# Mutating a nanobody against a bacterial four-helix bundle protein

The target was a four-helix bundle protein from bacteria.

Target sequence: MESKVYDKAYKFAIRIVKGYKYLCETKQEYVLSKQLLRSGTSIGANIAEANGAIYQADFRAKMSIAYKECLETKYWLSLLKDTNYTISLNENYTSNLNPPLSSPF

Starting nanobody (both chains numbered sequentially): EVQLQASGGGLVQPGGSLRLSCAASGISVRLSIMSWYRQAPGKQREVVATIILGGSTDYQDSVEGRFTISRDMAKNTVYLQMNSLKPEDTAVYFCNAYDRGDDRKDYWGQGTQVTVSS

Every structure and binding outcome here was computed, not measured.

## 1. Asn96→Ser and Asp106→Gly

In the nanobody's CDR3, Asn96 hydrogen-bonded to the target's Lys68, and Asp106 formed a salt bridge with the same lysine. With Ser and Gly in their place, the predicted interaction was weakened, so the starting design remained the running best.

The mutant had no reliable binding pose. Lys68 probably missed its polar partners, though neither mutation could be blamed individually.

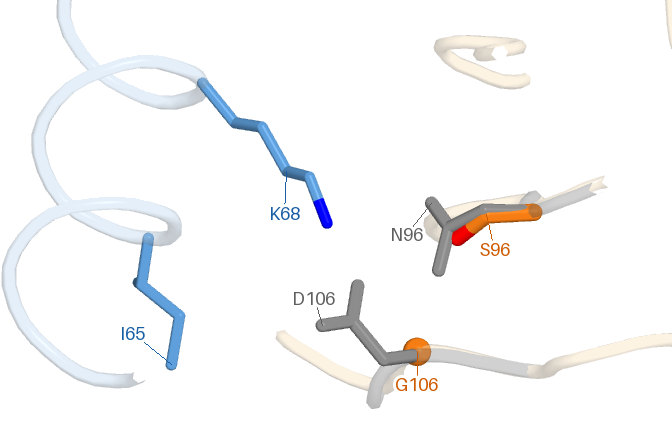
Asn96→Ser and Asp106→Gly overlaid on the earlier pose near Ile65 and Lys68, with old side chains gray, new ones orange and target residues blue. Each close-up shows one of several predicted models, with close polar atoms joined by dashes; the text goes by what most predictions agree on, which may be fewer bonds.

## 2. Asp106→Glu

This mutation lengthened the acid that paired with the target's Lys68. The prediction was that binding would improve, and the mutant became the running best.

Glu106 kept the salt bridge, added a hydrogen bond to the target's Ser64 and packed against its Ile65. The extra methylene probably let it reach further along the helix without giving up the charge pair.

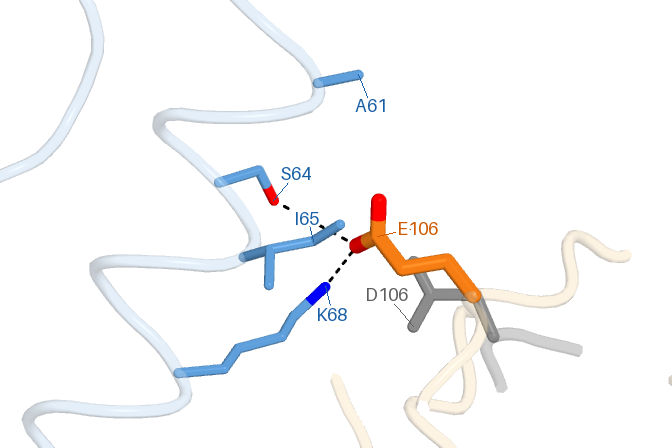
Asp106→Glu with the target's Ala61, Ser64, Ile65 and Lys68.

## 3. Glu106→Val

Next, a small branched hydrophobe replaced the glutamate contacting the target's Ser64, Ile65 and Lys68. The takeaway from the model was that binding deteriorated, so Glu106 stayed.

Val106 still rested against Ile65 but could form neither the hydrogen bond nor the salt bridge. Packing alone seemed insufficient here.

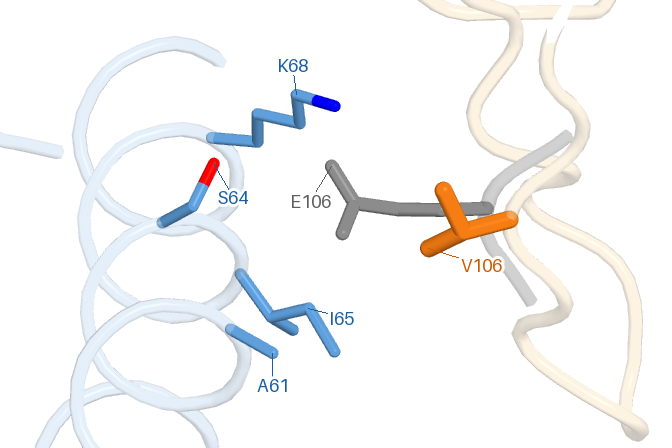
Glu106→Val with the target's Ala61, Ser64, Ile65 and Lys68.

## 4. Tyr98→Ser and Glu106→Leu

Tyr98, in CDR3, lay against the target's Ile65, Lys68 and Glu69 and hydrogen-bonded to Glu69, while Glu106 engaged Ser64, Ile65 and Lys68. In predicted binding, this mutant fell far short of the running best and was dropped.

No convincing pose emerged. Serine lacks the ring's broad surface and leucine lacks the charge, so either loss could have contributed.

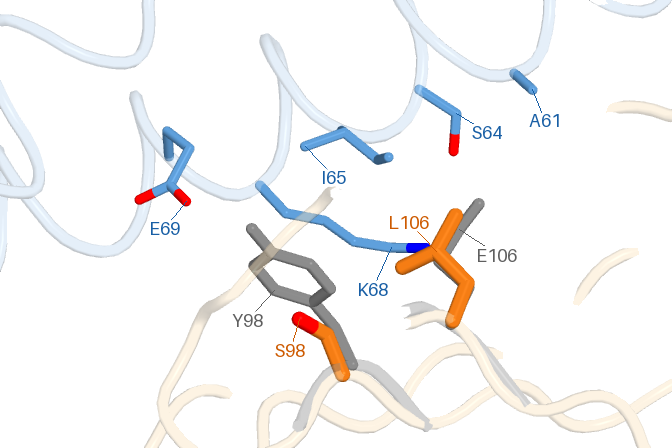
Tyr98→Ser and Glu106→Leu overlaid on the earlier pose, with the target's Ala61, Ser64, Ile65, Lys68 and Glu69.

## 5. Arg100→Lys and Gly101→Lys

Arg100, also in CDR3, hydrogen-bonded to the target's Gln35 and both packed and formed a salt bridge with Glu72. It and Gly101 also made backbone hydrogen bonds to the target's Arg38. The double-lysine mutant was expected to bind far less tightly than the running best and was discarded.

It could not be placed with confidence. Lysine keeps the charge but lacks arginine's spread of hydrogen-bond donors, while replacing Gly101 may have strained the loop or brought positive charge too near Arg38. The effects could not be separated.

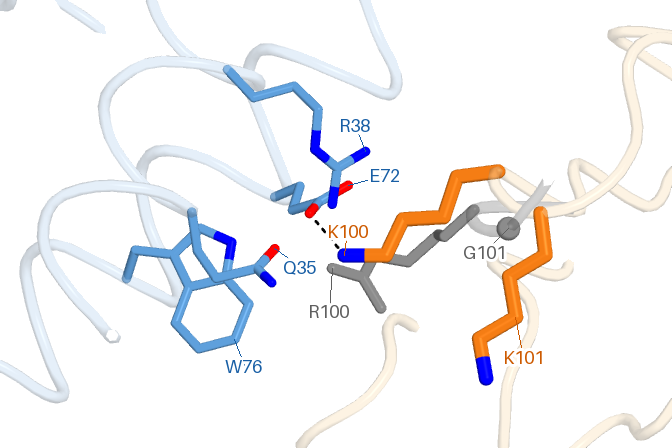
Arg100→Lys and Gly101→Lys with the target's Gln35, Arg38, Glu72 and Trp76.

## 6. Arg104→Phe

CDR3's Arg104 formed salt bridges with the target's Glu69 and Glu72 and packed against its Arg38, despite their like charges. With phenylalanine there, the modelled interaction was strongly disfavoured, and Arg104 was kept.

The model found no dependable pose. Losing the salt bridges probably cost much more than was gained by relieving any repulsion from Arg38.

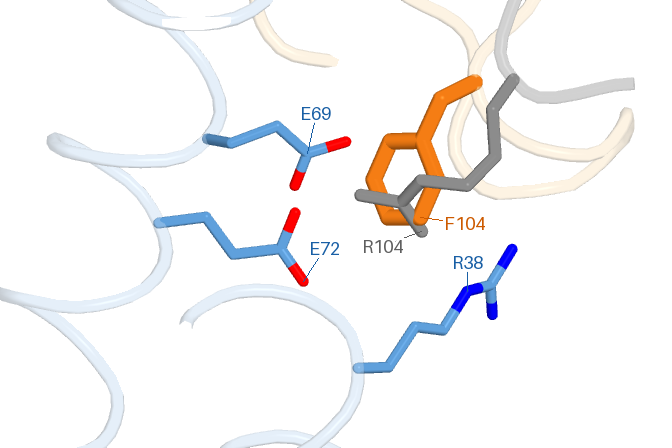
Arg104→Phe overlaid on the earlier pose, with the target's Arg38, Glu69 and Glu72.

## 7. Arg100→Phe

Here an aromatic ring replaced the arginine linking the target's Gln35 and Glu72. The predicted interaction was greatly weakened, leaving the running best unchanged.

The pose became uncertain. Phenylalanine can neither hydrogen-bond to Gln35 nor pair with Glu72, and this single mutation pointed directly to the importance of Arg100's side chain.

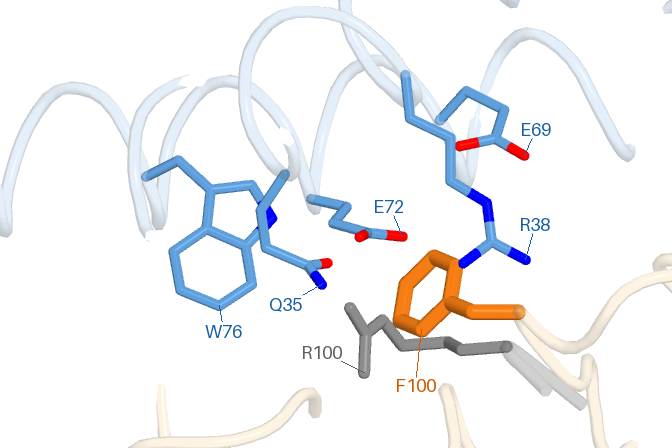
Arg100→Phe overlaid on the earlier pose, with the target's Gln35, Arg38, Glu69, Glu72 and Trp76.

## 8. Leu53→Ile and Arg100→Gln

Leu53, in CDR2, packed against the target's Tyr75, while Arg100 held Gln35 and Glu72. Making both mutations was predicted to compromise binding severely, and neither was kept.

No trustworthy pose was found. Glutamine can hydrogen-bond but is shorter and neutral, so the missing Glu72 salt bridge was a plausible cause. Ile53's share remained unknown.

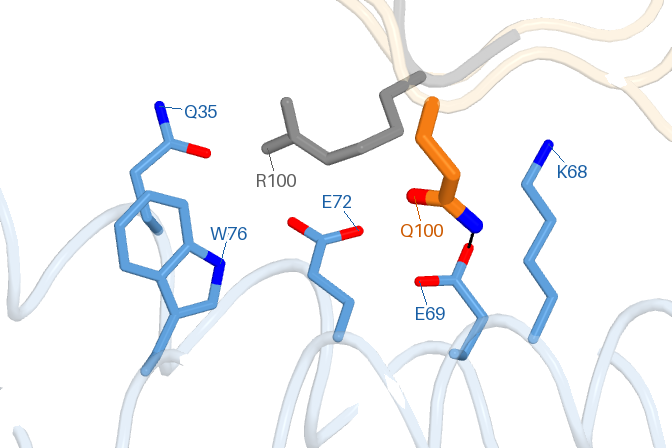
Arg100→Gln with the target's Gln35, Lys68, Glu69, Glu72 and Trp76.

## 9. Arg104→Lys

This swap preserved the positive charge that paired with the target's Glu69 and Glu72. The upshot was poorer predicted binding, so arginine stayed.

Lys104 hydrogen-bonded to the target's Ser42 and remained near Arg38, but lost both salt bridges. The nanobody's Glu106 also lost its hydrogen bond to Ser64. Lysine cost less than phenylalanine had, yet arginine's broad guanidinium group seemed better shaped to reach the acids.

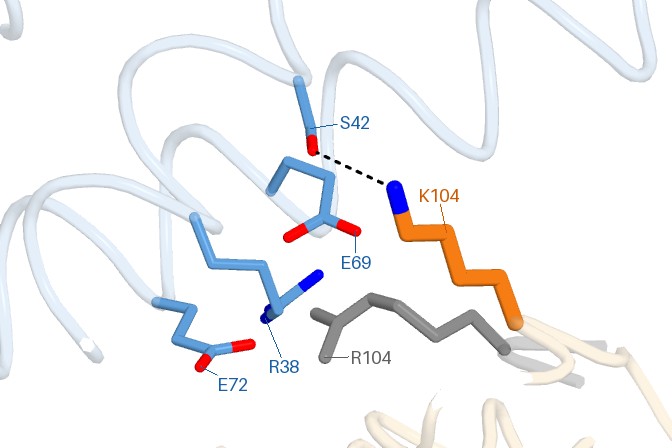
Arg104→Lys with the target's Arg38, Ser42, Glu69 and Glu72.

## 10. Arg100→Leu

An aliphatic side chain now replaced the arginine contacting the target's Gln35 and Glu72. The mutant badly underperformed the running best in modelled binding and was set aside.

It lacked a credible pose. Leucine might mimic part of arginine's hydrocarbon stem, but the charged tip was apparently what mattered.

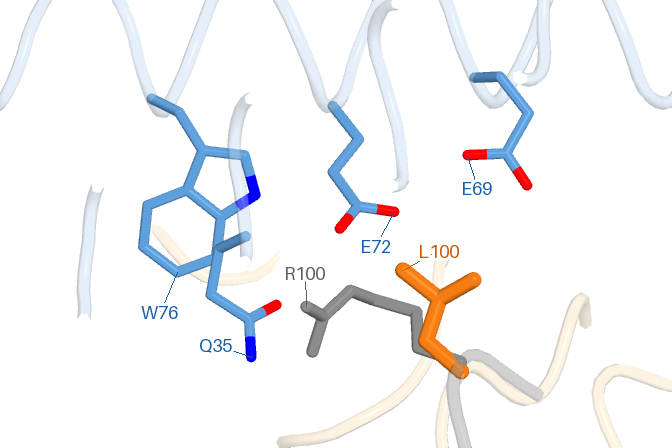
Arg100→Leu overlaid on the earlier pose, with the target's Gln35, Glu69, Glu72 and Trp76.

## 11. Tyr98→Leu

Tyr98 covered the target's Ile65, Lys68 and Glu69, with a hydrogen bond to the last. The leucine mutant was expected to bind much less tightly than the running best, so tyrosine was retained.

The model could not settle on a pose. Hydrophobicity alone seemed inadequate, although whether the flat ring or the hydroxyl mattered more stayed open.

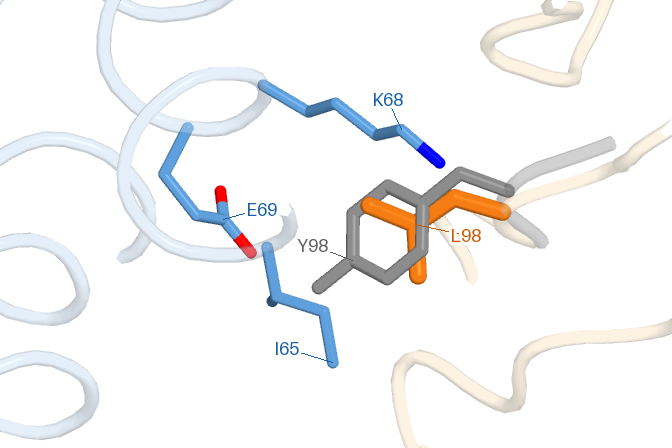
Tyr98→Leu with the target's Ile65, Lys68 and Glu69.

## 12. Leu53→Trp and Tyr59→Phe

Both positions were in CDR2, where Leu53 leaned on the target's Tyr75 and Tyr59 had no consistent target contact. With these mutations, the predicted interaction was favoured, and both entered the running best.

Trp53 packed against Glu72 as well as Tyr75, while Phe59 only grazed the target's Pro104. The nanobody's Val47 gained packing on Pro104 and its Ile52 on Tyr75, while Arg100 stopped packing against Glu72 but kept the salt bridge. The broad indole was a plausible source of the gain, but neither mutation was tested alone.

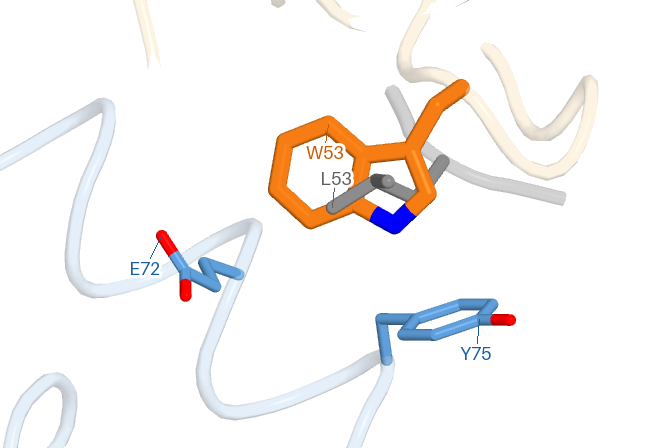
Leu53→Trp with the target's Glu72 and Tyr75.

## 13. Arg100→Thr

In the updated running best, Arg100 still hydrogen-bonded to the target's Gln35 and paired with Glu72. With threonine, the computed interaction was sharply weakened, and the mutation was rejected.

No pose was well supported. Although polar, threonine was probably too short to span those partners, and it offered Glu72 no countercharge.

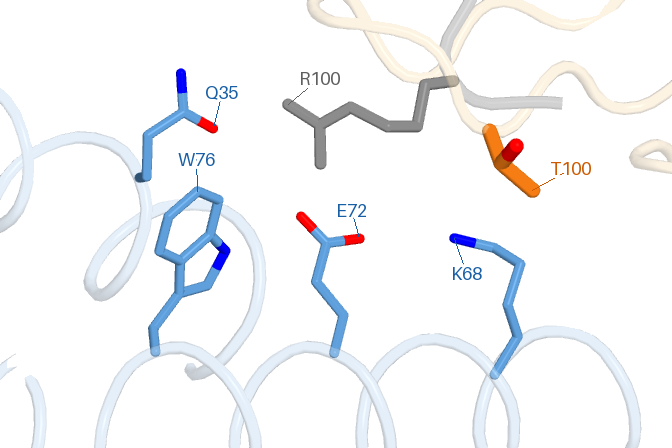
Arg100→Thr with the target's Gln35, Lys68, Glu72 and Trp76.

## 14. Arg100→Phe and Glu106→Asp

These mutations altered the arginine holding the target's Gln35 and Glu72, and the glutamate engaging Ser64, Ile65 and Lys68. Together they were predicted to impair binding heavily, and the running best stood.

The binding pose was unresolved. Phe100 alone had been very costly in an earlier background and Asp106 had been inferior to glutamate, so both probably contributed.

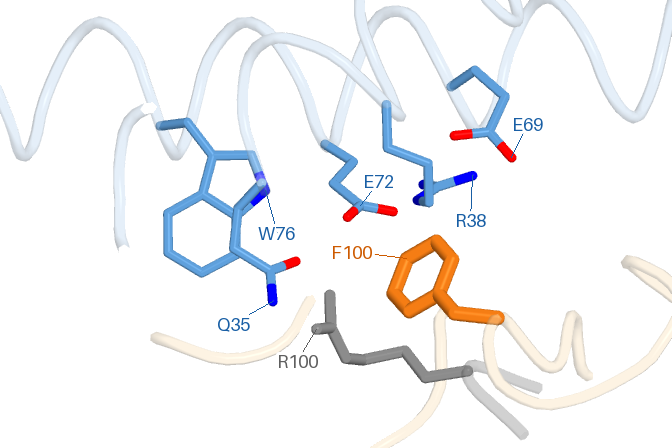
Arg100→Phe overlaid on the earlier pose, with the target's Gln35, Arg38, Glu69, Glu72 and Trp76.

## 15. Asp58→Asn and Glu106→Asp

Asp58, in CDR2, hydrogen-bonded to the target's Tyr67 and packed against Leu71, while Glu106 contacted Ser64, Ile65 and Lys68. The model's verdict was much poorer binding, so neither mutation went forward.

There was no reliable pose to inspect. Asparagine is a weaker hydrogen-bond acceptor than aspartate, which may have loosened the hold on Tyr67. The shorter acid at 106 probably hurt too, so the blame could not be apportioned.

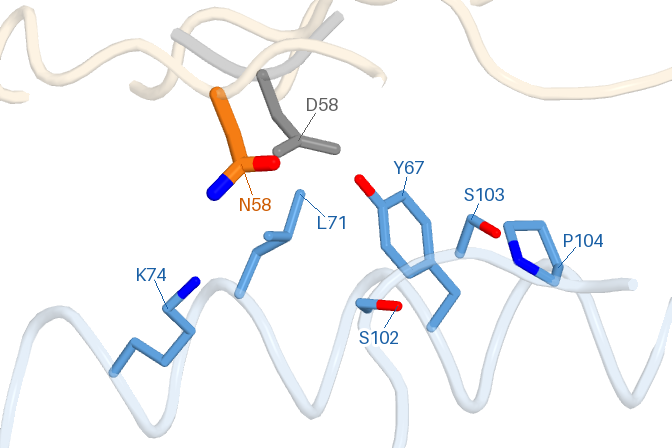
Asp58→Asn with the target's Tyr67, Leu71, Lys74, Ser102, Ser103 and Pro104.

## 16. Thr50→Ser

Thr50, in CDR2, hydrogen-bonded to the target's Tyr67 and touched Leu71. The serine mutant outperformed the running best in predicted binding and replaced it.

Ser50 kept the hydrogen bond and packed against Tyr67 instead of Leu71. The nanobody's Ile33, in CDR1, now reached Leu71, and its Ile52 reached Glu72. Removing a methyl group may have let the surfaces settle closer while preserving the useful hydroxyl.

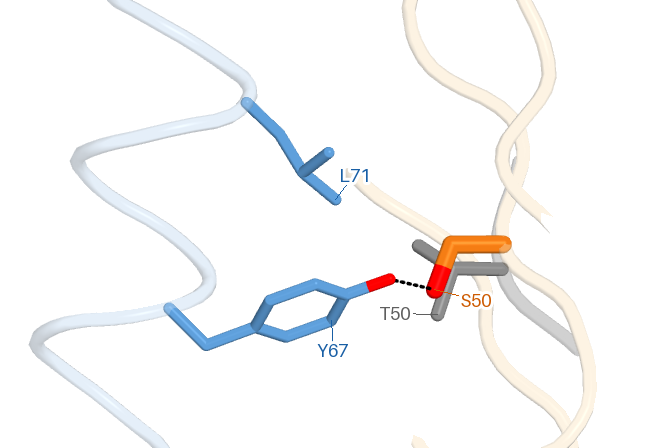
Thr50→Ser with the target's Tyr67 and Leu71.

## 17. Arg104→Trp

At this stage, Arg104 formed a salt bridge with the target's Glu72 and still sat near Arg38. With tryptophan, the interaction was predicted to be heavily disfavoured, so Arg104 remained.

The mutant could not be confidently positioned. As with phenylalanine, aromatic bulk apparently could not replace a charge pair.

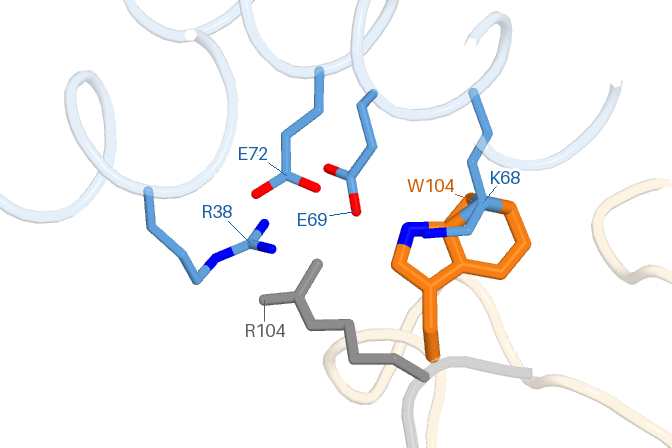
Arg104→Trp overlaid on the earlier pose, with the target's Arg38, Lys68, Glu69 and Glu72.

## 18. Ser50→Arg

Ser50 sat against the target's Tyr67 and hydrogen-bonded to it. In the arginine mutant, the modelled interaction was far weaker, and serine was kept.

No clear pose emerged. A long, charged side chain probably crowded a spot where even threonine had fared worse than serine.

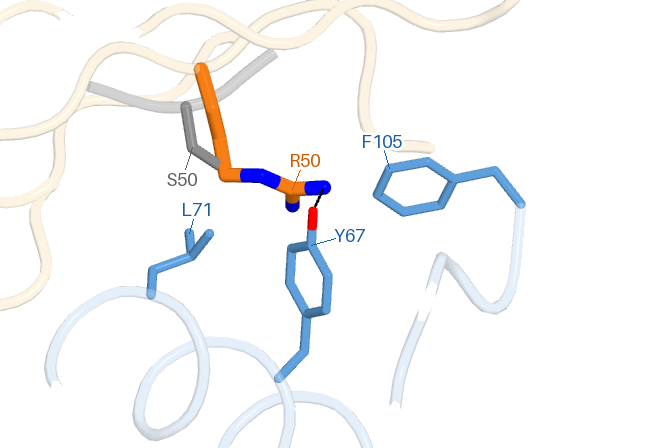
Ser50→Arg with the target's Tyr67, Leu71 and Phe105.

## What this target wants from a binder

The best design overall was mutant 16, carrying Thr50→Ser, Leu53→Trp, Tyr59→Phe and Asp106→Glu. It was predicted to bind far better than the starting nanobody, with moderate confidence in the modelled interface.

Its sequence: EVQLQASGGGLVQPGGSLRLSCAASGISVRLSIMSWYRQAPGKQREVVASIIWGGSTDFQDSVEGRFTISRDMAKNTVYLQMNSLKPEDTAVYFCNAYDRGDDRKEYWGQGTQVTVSS

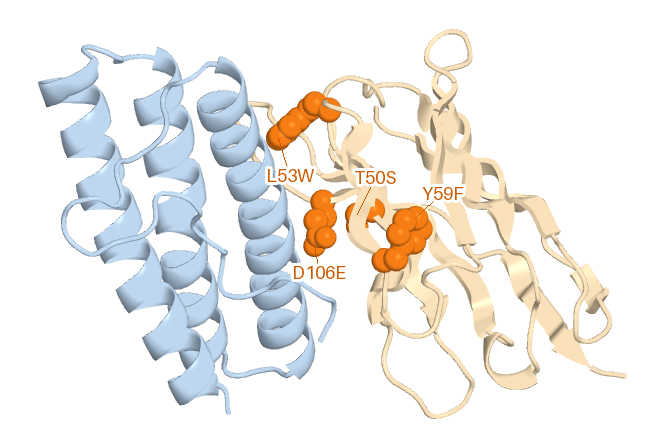
The final complex, with the target pale blue, the nanobody pale orange and side chains that differ from the start as orange spheres.

The predictions favoured precisely matched polar groups in CDR3: Arg100 for the target's Gln35 and Glu72, Arg104 for Glu72, and the long acid Glu106 for Ser64, Ile65 and Lys68. Tyr98 suited the stretch from Ile65 to Glu69. The target's Lys68 also hydrogen-bonded to the nanobody's Asn96 and framework Tyr37.

Around the target's Tyr67, Leu71 and Tyr75, the predictions favoured a close fit, with a small hydroxyl side chain at nanobody position 50, supported by Asp58 and by packing from Ile33, Val47 and Ile52. A large aromatic at 53 looked useful, though it was only tested alongside Phe59.

They argued against replacing either CDR3 arginine, even with lysine, removing the ring at 98, shortening or neutralising Glu106, or putting a bulky charged residue at 50.